# Recognizing a polar surface on a PadR family regulator

Hydroxyl, amide and charged groups on a protein surface already have a good partner in water. A binder that covers them must offer something in return, at the right distance and angle. This is the problem posed by a PadR family transcriptional regulator from Haloarculaceae, where the site is rich in serine and asparagine and bordered by charged side chains.

The target sequence: MGFDKIDEFLRKKGAVEVIVEIGSGSATYQNINEAVLASSSTVSNRLNEAVQNELIEVTHRPTDYGTQKRYTLTDSGKRIYDWVLDIDLEKKIRELRRVQRDRDNKMDQLLDYVNRDTVLLKTYSGPERRLSDEELKRMSDHHHSGETAPDEMWEQRRHDNLHAALIRRDSDKDDS

The starting design, a helical minibinder of 72 residues: SPLSEAEKAALLYELMQELFVELLDVVRKGGSEDDFHAVFMNFYQAASKNGIEVSEEDLEAIDELERIARAA

Co-folded model of the target and the binder:
């Protein structure tokens, strides 16, 4: 199992991030899950794998509602965390997290536009026409939660947005 | 004793069915995120104990099971 197993673990999504959160003081699943940008099932699996690789260990702390599972670094986990600090990797992880959260927030804004924009919706009855039950079912089965725009309309909007981003990017380059 | 690859696949399928049932139970009871975490940890520990590696493809399926359970 040796070094190759730990190397394989550290390359996985969320793995180093979990070690960093625990090393910086986050001890509960909820705190770790809130900080690491991965799904709950992925974070849980990385915690399981980190325990199996003896990089973290579990302790239990009494609470009003029973016991709370808490995570701490082992000596091996502390060595990895110290190296992460040595090369400024923790700083880069936190910068990436901030940027990814900003990106996710803007994606939510985009999807909100798409879900509200009747021009991007594939169809609607319109004042003069009532769709049949079969047509309504096809529209519902098409699953328009953010994906109802006709391909041509979506393609045009994508082009317009790409043009705006390119103009903004060129301005940012001038501000080096 | 080690399981064959076919036996591992069959066991993983059974573990994922149990996981889904337990996720639904957490939702039905109004459980916390810690309850979801405990369900996931039980699943991953059972898989690990049997030498089953949960692939990224399996994690995507598990994410889908969680999404379906939370919407129920």
């Amino acid at each position: 199992m040796g070094f190759d197993k730990i190397d394989e673990f550290l390359r996985k999504k969320g793995a180093v991030e979990v070690i960093v959160e625990i090393g910086s003081g986050s001890a509960t699943y909820q705190n770790i899950n809130e900080a690491v940008l991965a799904s709950s099932s992925t974070v849980s699996n990385r915690l399981n794998e980190a325990v199996q690789n003896e990089l973290i260990e579990v302790t239990h702390r009494p609470t009003d509602y029973g016991t709370q599972k808490r995570y701490t670094l082992t000596d091996s986990g502390k060595r990895i965390y110290d190296w992460v600090l040595d090369i400024d990797l923790e700083k880069k992880i936190r910068e990436l997290r901030r940027v990814q959260r900003d990106r996710d927030n803007k994606m939510d804004q985009l999807l909100d536009y798409v879900n509200r924009d009747t021009v991007l919706l594939k169809t609607y009855s319109g004042p003069e026409r009532r769709l049949s039950d079969e047509e309504l079912k096809r529209m519902s089965d098409h699953h328009h939660s953010g994906e109802t725009a006709p391909d041509e309309m979506w393609e045009q909007r994508r082009h317009d947005n790409l043009h705006a981003a390119l103009i903004r990017r060129d301005s940012d380059k001038d501000d080096s | 004793s080690p399981l064959s690859e076919a036996e591992k696949a069959a066991l993983l399928y059974e573990l994922m069915q149990e996981l889904f049932v337990e996720l639904l139970d957490v939702v039905r009871k109004g459980g916390s995120e810690d309850d979801f975490h405990a369900v996931f940890m039980n699943f991953y520990q059972a898989a690990s104990k049997n030498g089953i590696e949960v692939s990224e493809e399996d994690l995507e399926a598990i994410d889908e099971l969680e999404r379906i359970a939370r919407a129920a």

All structures and binding outcomes described here come from computation, and none from experiment. Each mutant is made from the running best, initially the starting design, and is compared with it.

## The aromatic face of helix 2

The binder replacement Y44Q is predicted to destabilize the complex. Y44, on helix 2, hydrogen-bonds to the backbone of target S41 and lies against target S41, S44, N45 and N48. The mutant cannot be placed reliably on the target, so its contacts are unknown. Glutamine can form hydrogen bonds, but probably lacks the reach and broad, rigid face of tyrosine.

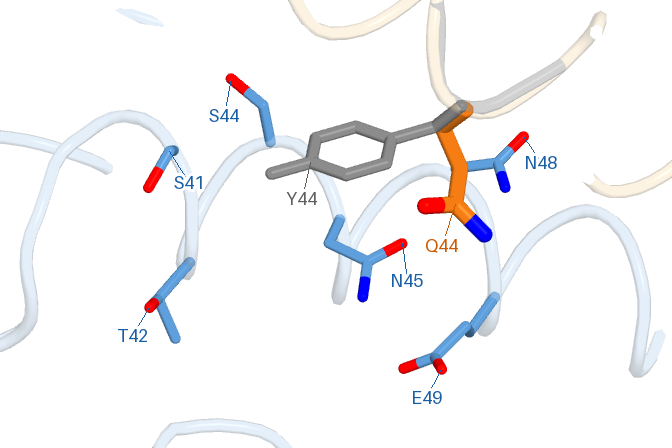
Y44Q is laid onto the earlier pose, with the old side chain gray, the new one orange, and target residues including S41, S44, N45 and N48 blue. In every panel, a dashed line is a polar contact in that particular model; the text counts only contacts that most of the models share.

Together, F40L, Y44P and E66D are also predicted to destabilize the complex, and yield no dependable pose. Binder F40 normally covers target S40, S41 and S44, while E66 on helix 3 only grazes the site. Two rings disappear, and proline, lacking a backbone NH, tends to disrupt helices. Either effect could matter, but they cannot be separated here.

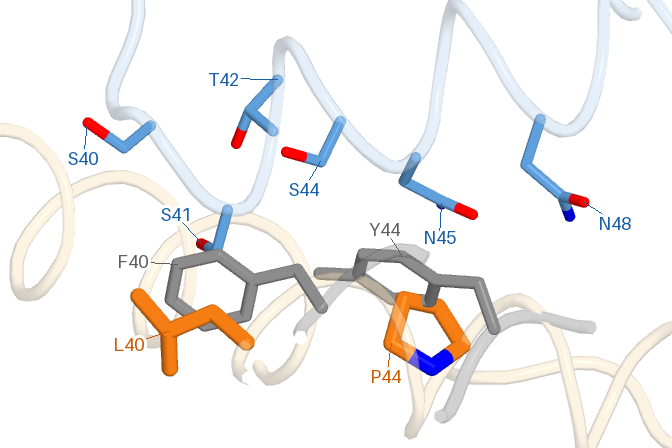
Y44P and F40L are overlaid on the earlier pose beside target S40, S41, S44, N45 and N48.

## The carboxylates of helix 3

With E56R, the prediction is a less stable complex. Binder E56 forms a salt bridge with target R46. Arginine would turn this attraction into repulsion, a plausible explanation, although the mutant's position is too uncertain to confirm it.

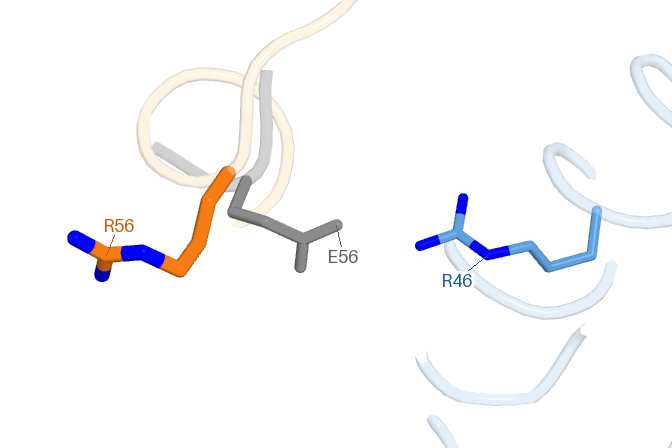
E56R is shown on the earlier pose with target R46.

The mutant carrying E56Q, I62Q and D63N is predicted to destabilize the complex. In the running best, binder E56 pairs with target R46, binder D63 hydrogen-bonds to target S39 and S41, and binder I62 brushes target S41. No clear arrangement emerges for the mutant. Exchanging carboxylates for neutral amides may weaken the polar links, but no single replacement can be blamed.

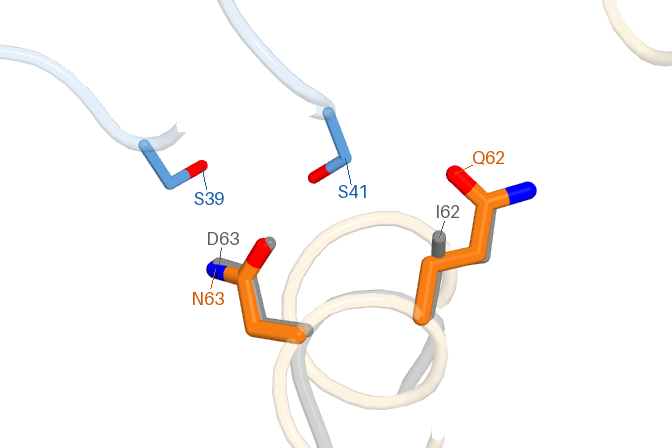
D63N and I62Q are laid onto the earlier pose near target S39 and S41.

On its own, D63L is predicted to destabilize the complex, and its placement is unresolved. Leucine branches much as aspartate does, but its side chain cannot accept hydrogen bonds from target S39 and S41. This suggests that binder position 63 needs more than a suitable shape. The starting design remains the running best.

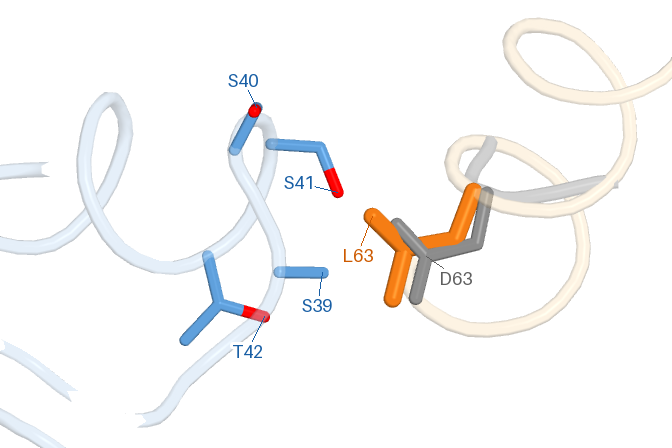
D63L appears on the earlier pose among target S39, S40, S41 and T42.

## Position 48 and the neighbouring helical faces

S48N is predicted to stabilize the complex greatly, and becomes the running best. The original serine on helix 2 hydrogen-bonds to target Q52. Asparagine keeps a bond to that residue, rests against it, and adds a hydrogen bond to the target's own N48. Its longer side chain, with separate donor and acceptor groups, appears well suited to bridging the target's amides. The binder also shifts, bringing its L59 against target N45.

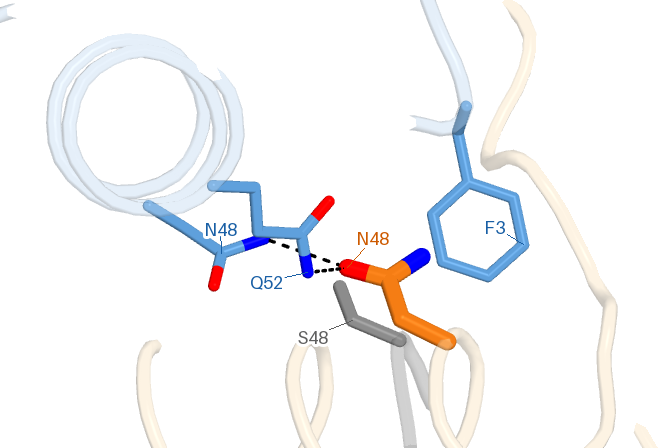
S48N is shown with target F3, N48 and Q52.

Made on this new background, E64R is predicted to destabilize the complex. Neither glutamate nor arginine at this helix 3 position has a lasting contact with the target. The pose shifts, but the contacts do not explain the loss.

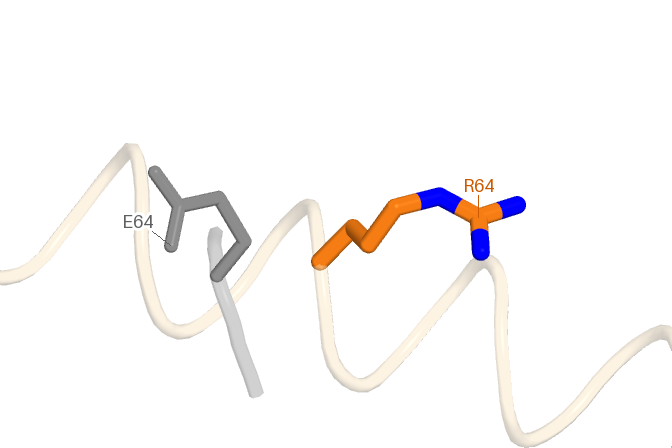
E64R is shown with no target residue near enough to be drawn.

For Y44H, a large destabilization is predicted. Binder Y44 still bonds to the backbone of target S41 and lies along target S44, N45 and N48, whereas the mutant has no trustworthy pose. Histidine is aromatic and polar, but shorter. Taken with the glutamine result, this suggests that the site favors tyrosine's combination of a larger ring and a distant hydroxyl.

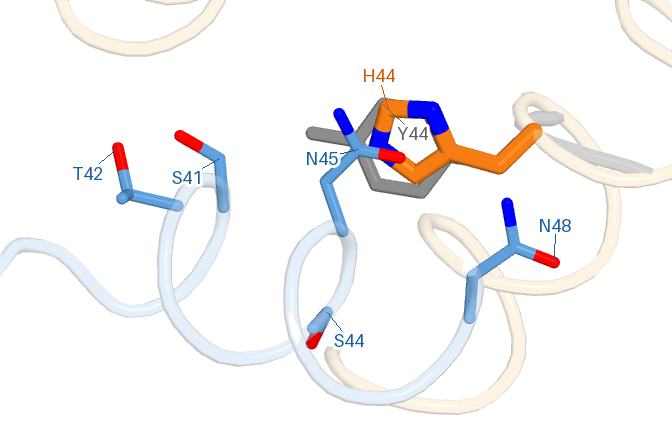
Y44H is overlaid on the earlier pose beside target S41, T42, S44, N45 and N48.

## Around the target's serine cluster

Combining E33Q, D63N and R70F is predicted to destabilize the complex strongly. Beforehand, binder E33 skims target Y29, N33 and S40, binder R70 just reaches target S40, and binder D63 bonds to target S39 and S41. The mutant's contacts cannot be assigned. The lost charge at position 63 is a reasonable suspect, though D63N is again accompanied by other changes.

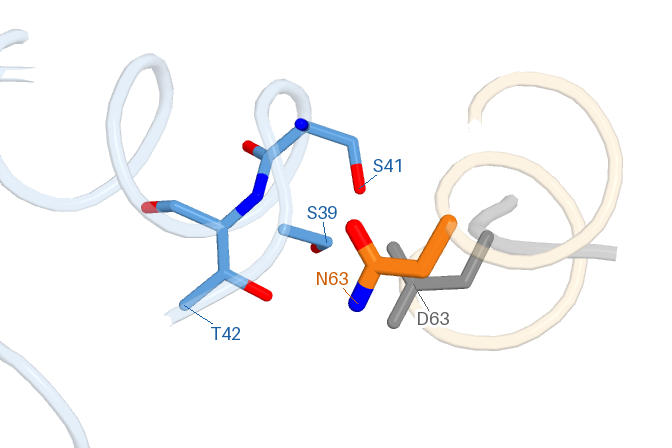
D63N is laid onto the earlier pose near target S39, S41 and T42.

Combining S4T, A38D and D63E is predicted to stabilize the complex, and all three pass into the running best. Binder position 4, in a loop, has no steady partner before or after. On helix 2, D38 forms a salt bridge with target K69 where alanine made no regular contact. The longer E63 keeps a hydrogen bond to target S39, leans against it, and exchanges target S41 for T42 as a bonding partner.

As the pose adjusts, binder E66 bonds to the backbone and side chain of target S41, and binder L59 moves from target N45 to T42. Both the new ion pair and the rearranged hydrogen bonds may contribute, in unknown shares.

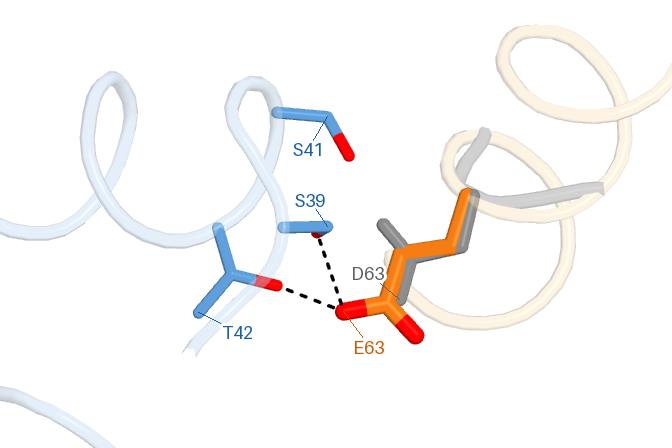
D63E is shown with target S39, S41 and T42, with the old binder laid onto the new pose.

E63R is predicted to destabilize the complex severely, leaving no well-defined pose. The glutamate it replaces can accept hydrogen bonds from target S39 and T42. Arginine is a bulky donor and would bring positive charge near target R46. Like the leucine result, this points to a preference for a carboxylate here.

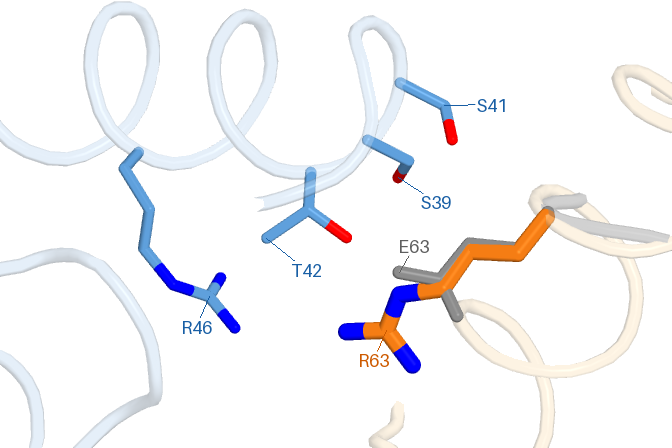
E63R appears on the earlier pose beside target S39, S41, T42 and R46.

A mutant with I62L, E63R and I68V is likewise predicted to be far less stable in complex, and cannot be positioned with confidence. Binder I62 has only a glancing contact with target S41, and binder I68 has no persistent partner. Because E63R alone causes a large predicted loss, this result says little about the two conservative replacements.

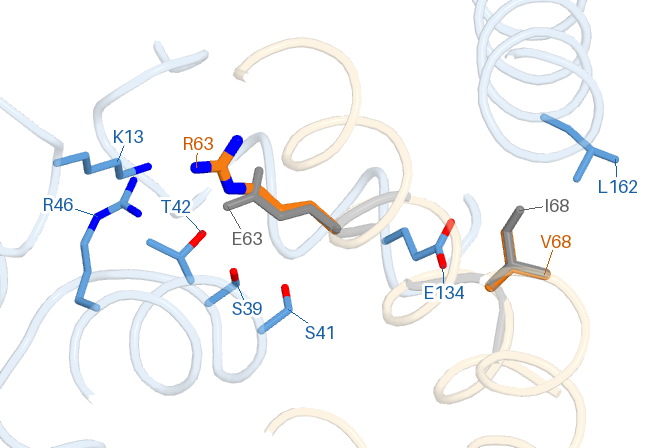
E63R and I68V are overlaid on the earlier pose with target residues including S39, T42, R46, E134 and L162.

## Along helix 3 and the rim of the interface

I68E is predicted to stabilize the complex and is carried forward. Neither side chain holds a steady contact with the target, so direct contacts do not account for the gain. The pose shifts, and exchanging a hydrophobic group for a charged one may influence how helix 3 settles.

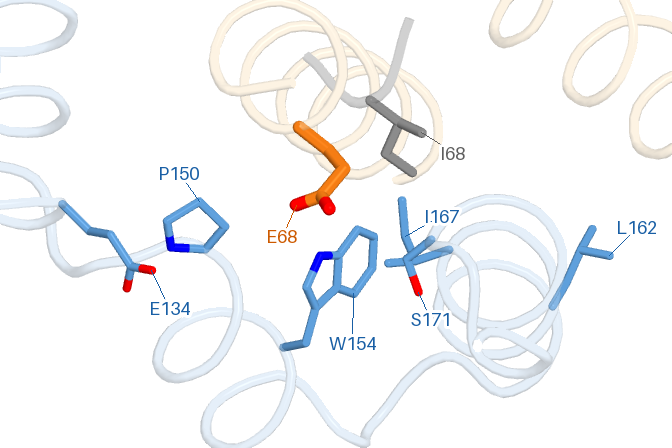
I68E is shown with target E134, P150, W154, L162, I167 and S171.

The replacements E33Q, Q45F and L59F are together predicted to destabilize the complex greatly. In the running best, binder E33 now hydrogen-bonds to target S40, binder Q45 lightly touches target N48, and binder L59 sits against target T42. The mutant has no reliable geometry. The added rings may crowd this polar surface and the amide may bond less well, but the effects are not isolated.

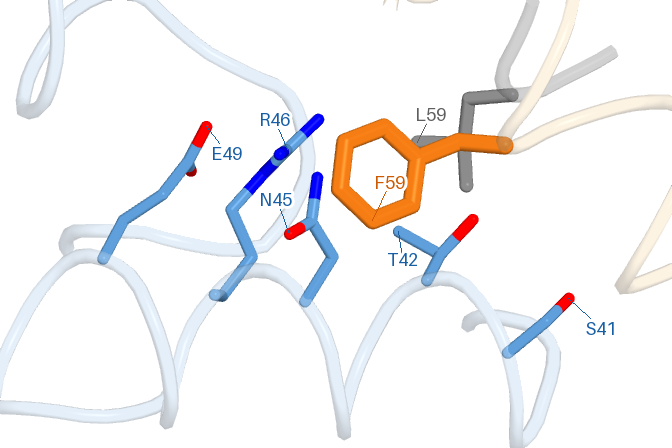
L59F is laid onto the earlier pose among target S41, T42, N45, R46 and E49.

With E68F, the complex is predicted to lose stability. Phenylalanine meets target N161, where glutamate has no steady partner, so an added contact need not be a benefit. Glutamate fares better than both isoleucine and phenylalanine, suggesting that polarity or negative charge suits this position.

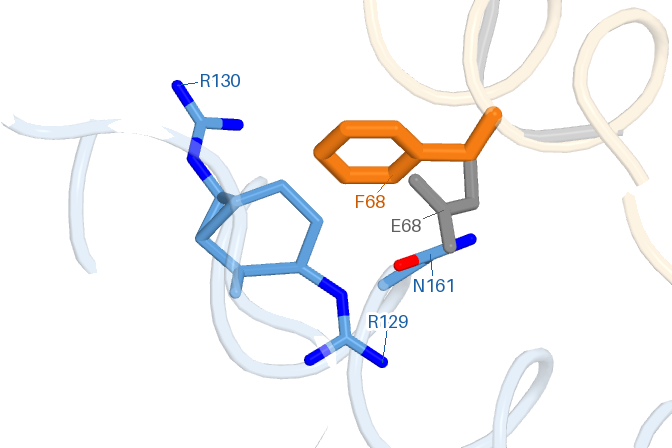
E68F is shown near target R129, R130 and N161, with the old binder laid onto the new pose.

I62V is predicted to leave stability essentially unchanged, and the running best keeps isoleucine. Both side chains only graze target S41, so the extra carbon of isoleucine seems to matter little.

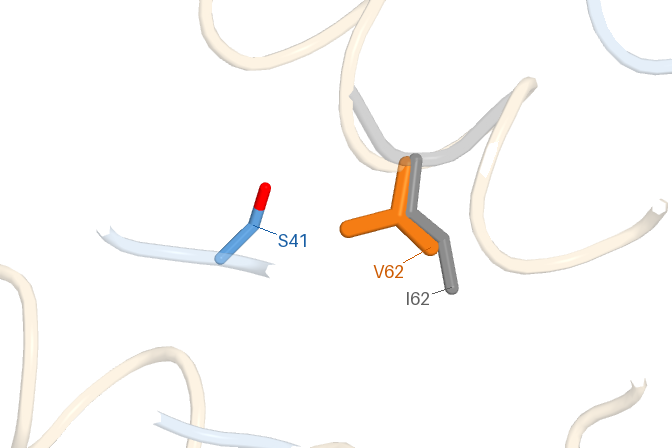
I62V is shown beside target S41, with the old binder laid onto the new pose.

## The assembled interface

The overall best design carries S4T, A38D, S48N, D63E and I68E, and is predicted to form a far more stable complex than the starting design.

Its sequence: SPLTEAEKAALLYELMQELFVELLDVVRKGGSEDDFHDVFMNFYQAANKNGIEVSEEDLEAIEELEREARAA

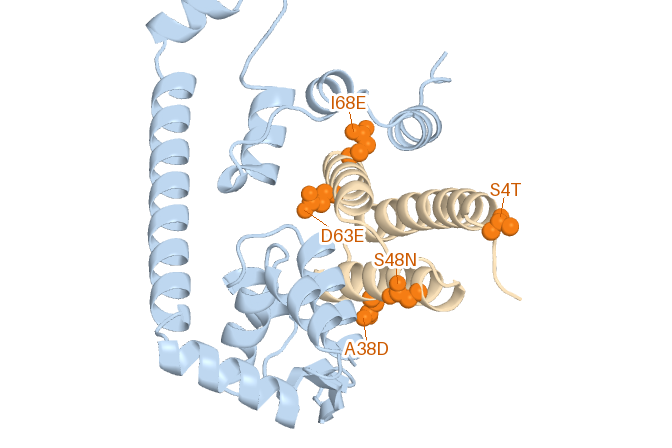
The whole final complex is shown with the target pale blue, the binder pale orange, and side chains that differ from the start as orange spheres.

The predictions favor a binder that lays broad side chains over the target's small polar residues while supplying hydrogen-bond partners. On helix 2, this means tyrosine at 44, reaching the backbone of target S41, and asparagine at 48, bridging target N48 and Q52. Binder H37, F40 and M41 gather around target S44, while Y13 and M16 of helix 1 meet target L166, though none of these five is tested alone.

Around this face, the predictions favor carboxylates. Binder E33, E63 and E66 engage the target's stretch from S39 to T42, and binder D38, E53 and E56 pair with target K69, K5 and R46, respectively. Single replacements support positions 56 and 63 most directly, and also favor glutamate at 64 and 68 despite the absence of steady contacts. Position 62 accepts isoleucine or valine. The changes to avoid, by these predictions, are smaller substitutes for Y44, arginine at 56, 63 or 64, and hydrophobic side chains at 63 or 68.